# Shaping a minibinder against a Virgibacillus SCP2 domain

The target is an SCP2 domain-containing protein from Virgibacillus, possibly one domain of a longer chain. Its site is largely helical, with a hydrophobic patch bordered by charged side chains.

Target sequence: MLEAGRILQQMNEAINEKSSIIKDMDAVYQFNFKNSDSATYQLVIREENSFVIEGIAEKADCTLHMKTEHFTYLATGKLSGTKAFLSGKLKVEGDMRLAIRLQDLISLYNKQ

Starting minibinder, 70 residues: SEEELFEGLPPEQQAKLEEVRRQGLDLVRKQYPNPSDMSEADREDYRRELLRFLRLARRDILEEGREAAQ

The two are predicted to dock like this:
């Protein structure tokens, strides 16, 4: 599993520890990591539950494209989502509201 | 308010924040090519989230400016 996939699993654990943040939420995030390994992951949210899938299992509501290096910086608080978006390090497709809410989910991981 | 976020910024920083606003609105337009498909609840939801995104972007833009001045 890539470092980014491990970080996604850790984010998912943090989300499930404070699952009220995803209450009434149904969403599929897709992460397309642009490195030599070109890995794809999905974070699937079904109300009070979330889980990480390697690959594509469901239709994504919000797709994020970035290098794994930049995702690592984003997840550890070294790069903000807005800086990543402005600089082109993060490309977003789909529901903008979900992309912005992802900042809240990443914050749970950053603060642990 | 949105206008308050732009006030007091030097023109260079205002331009950066305006680009963030434009890109956020572009994503909404791609999701709703026909604006009449947006419910009033959706419109308010998008307005609130875009404003929150602009606040975050403003913070980052101000931080970049402060670091560049050192």
């Amino acid at each position: 599993m890539l470092e980014a996939g491990r970080i996604l699993q850790q984010m998912n654990e943090a989300i499930n520890e404070k699952s009220s943040i995803i209450k009434d939420m149904d969403a599929v995030y897709q992460f397309n990591f642009k490195n030599s390994d070109s890995a794809t992951y999905q974070l699937v949210i079904r109300e009070e539950n979330s889980f990480v899938i390697e690959g594509i299992a469901e239709k994504a509501d919000c797709t994020l494209h970035m290098k794994t290096e930049h995702f690592t910086y984003l997840a550890t608080g070294k790069l903000s989502g807005t800086k990543a978006f402005l600089s082109g390090k993060l490309k977003v497709e789909g529901d903008m509201r979900l992309a912005i809410r992802l900042q809240d989910l990443i914050s749970l991981y950053n603060k642990q | 308010s949105e206008e308050e976020l732009f006030e007091g910024l030097p023109p260079e920083q205002q331009a950066k924040l305006e680009e963030v606003r434009r890109q956020g609105l572009d994503l909404v337009r791609k999701q709703y090519p026909n604006p009449s498909d947006m419910s009033e609840a959706d419109r308010e939801d998008y307005r609130r989230e875009l404003l929150r995104f602009l606040r975050l972007a403003r913070r980052d833009i101000l931080e970049e400016g402060r670091e560049a001045a050192q």

The binder's second helix lies against target F85, L86 and M96, while its third runs from target R97 past I100 to T82 and K83. All structures and effects described here come from calculation, not experiment.

## 1. Y46→L

Y46→L is predicted to be neutral, so the starting design remains the current lead. The tyrosine, on helix 3, hydrogen-bonds to target D95 and rests against M96 and R97. Leucine cannot make that bond, but the candidate has no reliable pose to show why its rank holds.

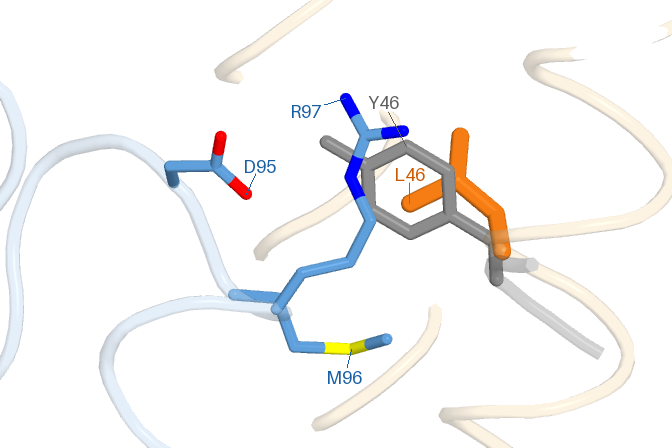
Y46→L near target D95, M96 and R97, with the old side chain gray, the new one orange and target residues blue. Here and below, any dashes link polar atoms that lie close in one sampled model; some don't hold up in repeat predictions, and the text doesn't count them.

## 2. R52→F

R52→F ranks worse than the current lead. From helix 3, the arginine forms a salt bridge with target D104 and a hydrogen bond to the backbone of I100. A phenyl ring offers neither, a plausible cost, although this candidate cannot be placed with confidence.

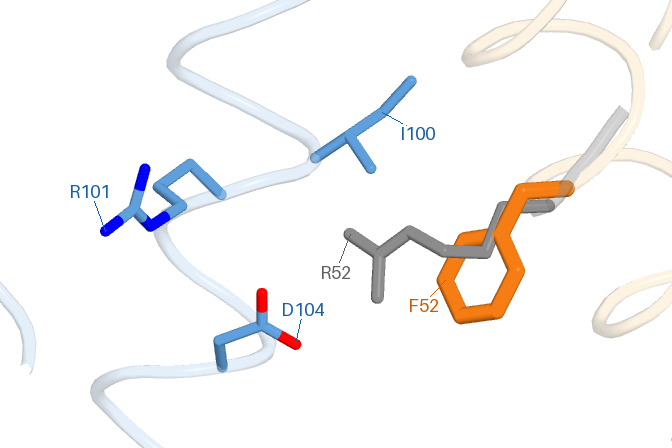
R52→F beside target I100, R101 and D104.

## 3. L27→Y

The calculation disfavors L27→Y. The leucine projects from helix 2 onto target F85 and M96. Tyrosine may be too bulky or too polar for that spot, though its pose is too uncertain to tell.

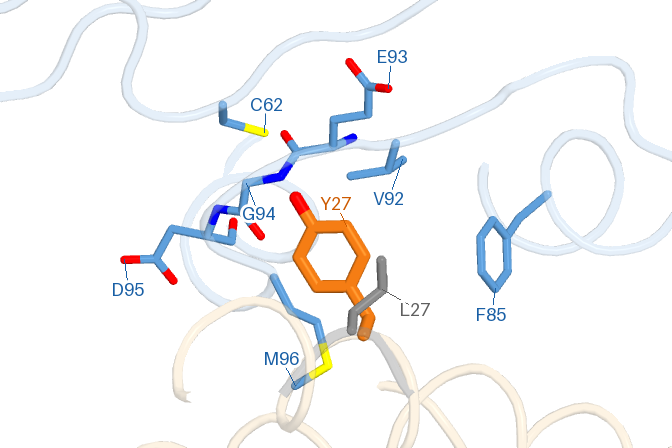
L27→Y laid onto the earlier design's pose, among target residues including F85, V92, G94 and M96.

## 4. L27→I

L27→I ranks far better and becomes the current lead. Isoleucine keeps the contacts with target F85 and M96 and also reaches V92, on a strand. Nearby, binder Q31 now meets target G94, and binder Y46 gains a hydrogen bond to the backbone of target M96. Since the two side chains are isomers, the benefit probably comes from shape: branching closer to the backbone seems to suit this patch.

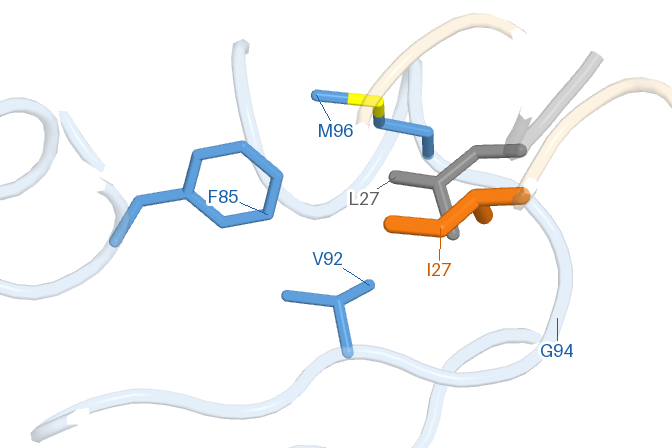
L27→I with target F85, V92, G94 and M96.

## 5. E49→L

E49→L is predicted to be strongly deleterious. The glutamate, on helix 3, lies against target R97, and leucine removes a negative charge beside that arginine. With no dependable pose for the candidate, the cause of so large a drop stays open.

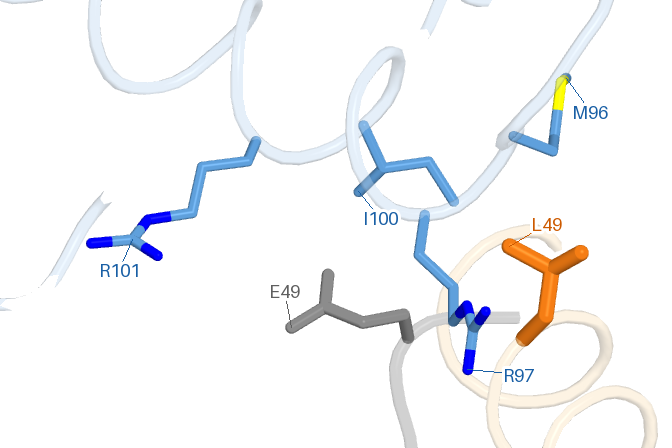
E49→L near target M96, R97, I100 and R101.

## 6. I27→S

I27→S underperforms badly in silico. Serine hydrogen-bonds to the backbone of target G94 and still touches M96, but gives up F85 and V92. Binder Q31 and D45 also lose their packing against target G94 and R97, respectively, and binder Y46 loses its backbone bond to target M96. The new polar contact is apparently a poor exchange for filling the hydrophobic patch.

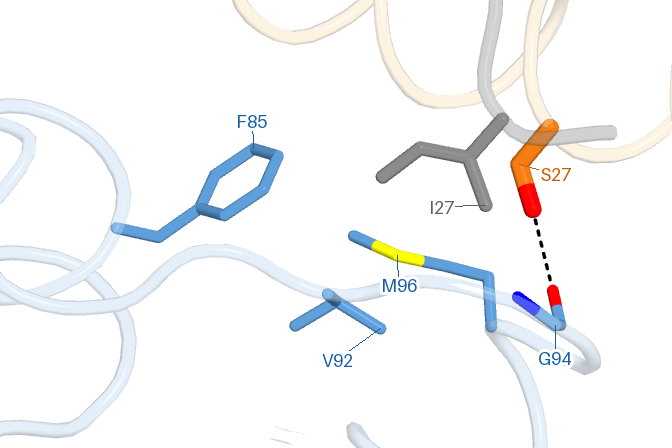
I27→S among target F85, V92, G94 and M96.

## 7. R52→Q

R52→Q is expected to hurt considerably. In the current lead, the arginine pairs with target D104. Glutamine remains polar but is shorter and uncharged, which suggests that polarity alone is not enough here. The candidate's own contacts cannot be read reliably.

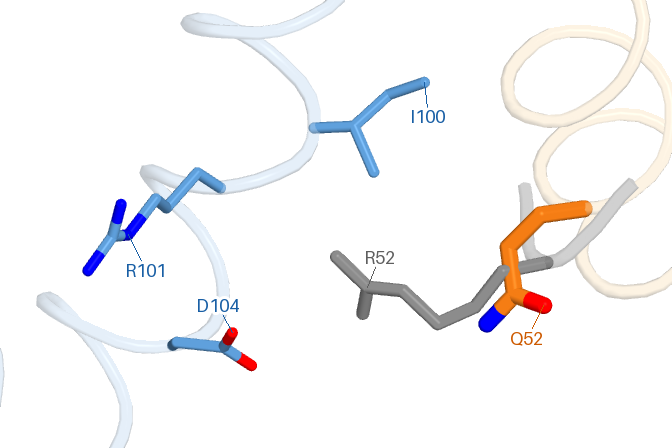
R52→Q with target I100, R101 and D104.

## 8. L56→D

L56→D is favored by the calculation and joins I27 in the current lead. The leucine, on helix 3, only grazes target T82 and Q103. Aspartate just brushes T82, and binder A57 loses its contact with that threonine. These contacts do not explain the gain, though a polar residue may be more comfortable than leucine at the rim of the interface.

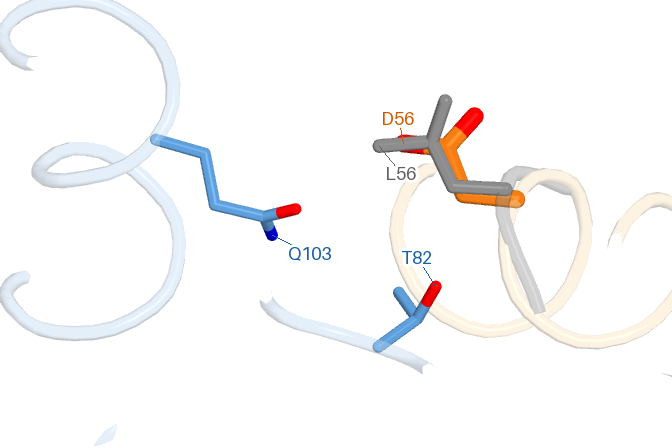
L56→D beside target T82 and Q103.

## 9. Y46→E

With Y46→E, the candidate ranks far worse. The tyrosine hydrogen-bonds to target D95 and the M96 backbone while leaning on R97; the glutamate version has no trustworthy pose. Leucine was tolerated in the starting design, so the trouble may be less the missing ring than a negative charge placed near target D95 and the nonpolar M96.

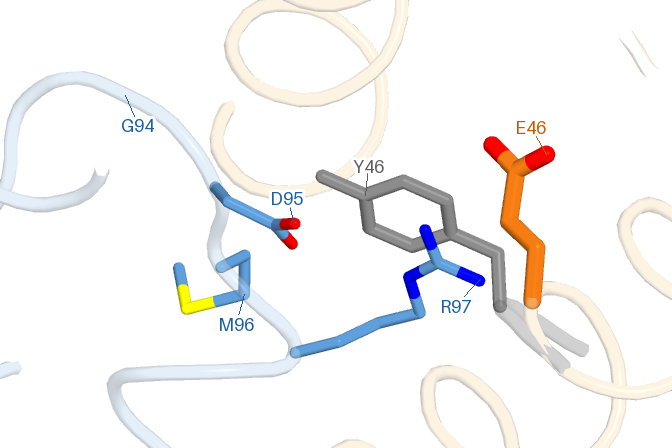
Y46→E near target G94, D95, M96 and R97.

## 10. E49→N

E49→N is strongly disfavored. In the current lead, the glutamate rests on target R97 and forms a salt bridge with R101. Asparagine touches target R97 and I100 but loses the bridge. Elsewhere, binder R52 picks up target I100, while binder V20 leaves target F85 and binder Y46 loses its bond to the target M96 backbone. The penalty may reflect these wider shifts as well as the lost charge.

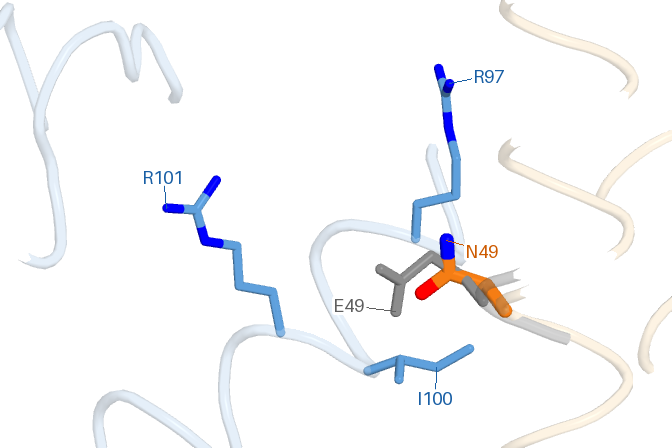
E49→N with target R97, I100 and R101.

## 11. G24→S

G24→S is predicted to be beneficial and is carried forward with I27 and D56. The glycine, on helix 2, makes only glancing contact with target F85, and serine lightly brushes both F85 and M96. Binder A57 settles back against target T82. Serine adds so little direct contact that it may instead help by steadying the helix, being less flexible than glycine.

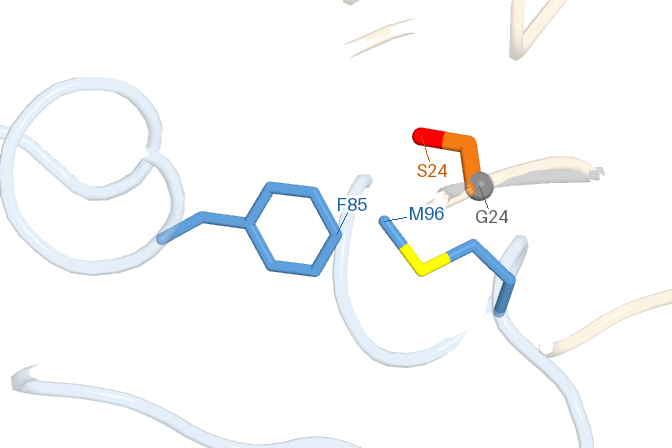
G24→S beside target F85 and M96.

## 12. R52→Y

R52→Y falls far below the current lead in the ranking. Tyrosine lies against target I100, but the salt bridge to D104 is gone. Phenylalanine, glutamine and tyrosine all lack the positive charge and all rank worse, pointing to that ion pair as the arginine's main contribution.

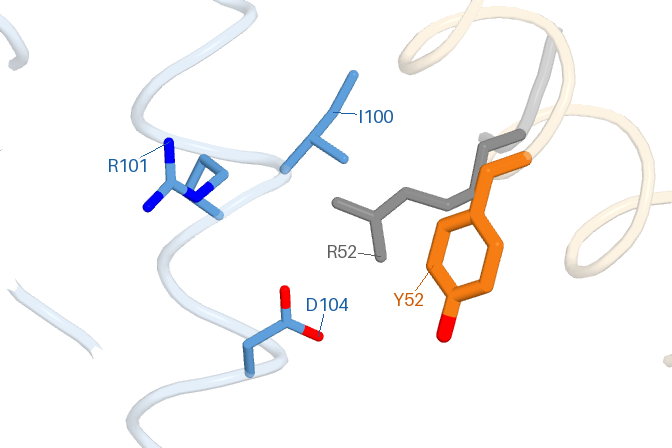
R52→Y near target I100, R101 and D104.

## 13. E49→L

E49→L, now made in a binder carrying S24 and D56, is predicted to be neutral and is not kept. Here the glutamate contacts only target R97, whereas leucine spreads across R97, I100 and R101. Binder R52 also regains its hydrogen bond to the target I100 backbone. The extra packing may offset the lost charge. The same substitution ranked far worse earlier, so its effect appears to depend on the rest of the binder.

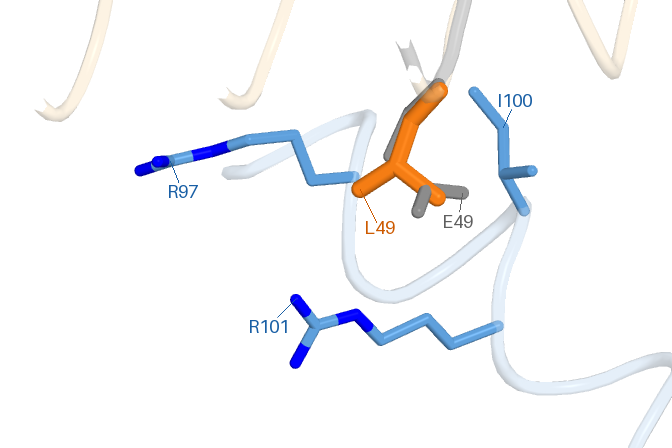
E49→L with target R97, I100 and R101.

## 14. E49→D

E49→D underperforms in silico. Aspartate preserves both the charge and the contact with target R97, but binder D45 no longer packs against that arginine. Charge alone seems insufficient, and the shorter side chain may support the local packing less well.

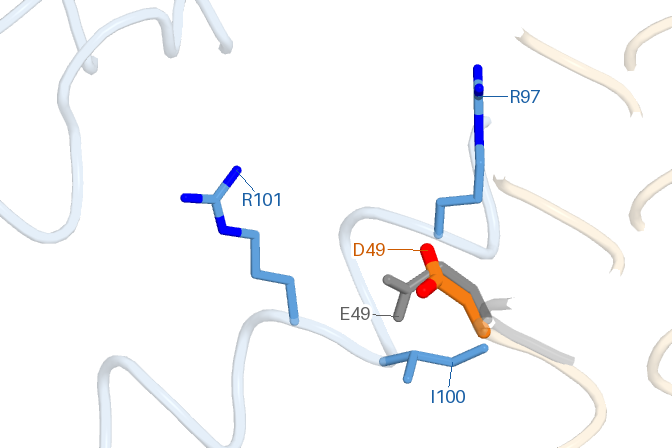
E49→D beside target R97, I100 and R101.

## 15. D56→S

D56→S leaves the ranking essentially unchanged, and the aspartate stays. Both side chains skim target T82, and serine also just reaches Q103. The earlier gain at this position therefore probably owes more to replacing leucine with something small and polar than to adding a charge.

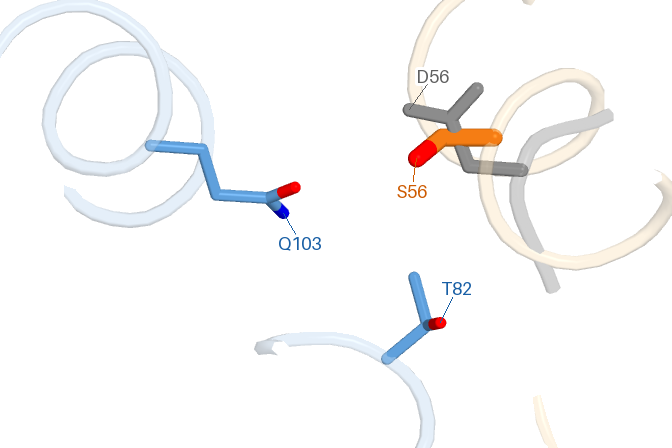
D56→S near target T82 and Q103.

## 16. E49→Q

E49→Q is expected to hurt. Glutamine has the length of glutamate and likewise rests on target R97, so the contacts do not account for the drop. It may lose the attraction to nearby target arginines without supplying the hydrophobic packing that leucine can offer in exchange.

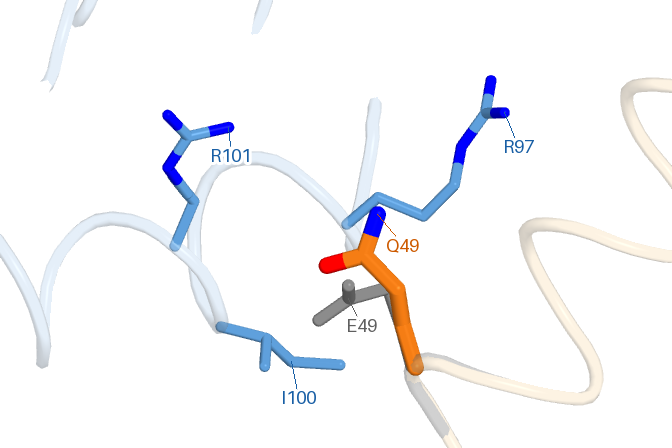
E49→Q with target R97, I100 and R101.

## The final design and what the target wants

The best design carries G24→S + L27→I + L56→D and ranks far better than the start, with a confidently predicted interface.

Final sequence: SEEELFEGLPPEQQAKLEEVRRQSLDIVRKQYPNPSDMSEADREDYRRELLRFLRDARRDILEEGREAAQ

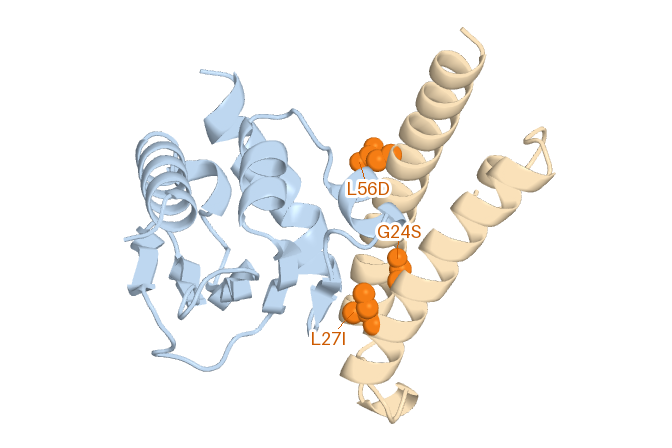
The whole final complex, with the target pale blue, the binder pale orange and side chains that differ from the start as orange spheres.

The predictions favor a closely fitted hydrophobic cover for target F85, V92 and M96. At binder position 27, isoleucine does best, ahead of leucine, while bulky tyrosine and small, polar serine are disfavored. Binder V20, F53 and I61 extend the nonpolar surface toward target L86 and I100, and binder D60 hydrogen-bonds to target S80 and T82, although none of these positions was varied.

Around that patch, the calculations favor complementary charge. Binder R52 is best kept opposite target D104, avoiding aromatic or amide replacements. Binder D42 and D45, also unvaried, form salt bridges with target R97, and D45 with target R101. Glutamate is the safest choice at binder position 49, where aspartate and the amides rank worse and leucine is tolerated in only one background. At binder position 46, tyrosine supplies hydrogen bonds and packing, leucine ranks similarly with an uncertain pose, and glutamate is one to avoid.

At the rim, the predictions prefer serine to glycine at binder position 24, and a small polar residue, aspartate or serine, in place of leucine at 56.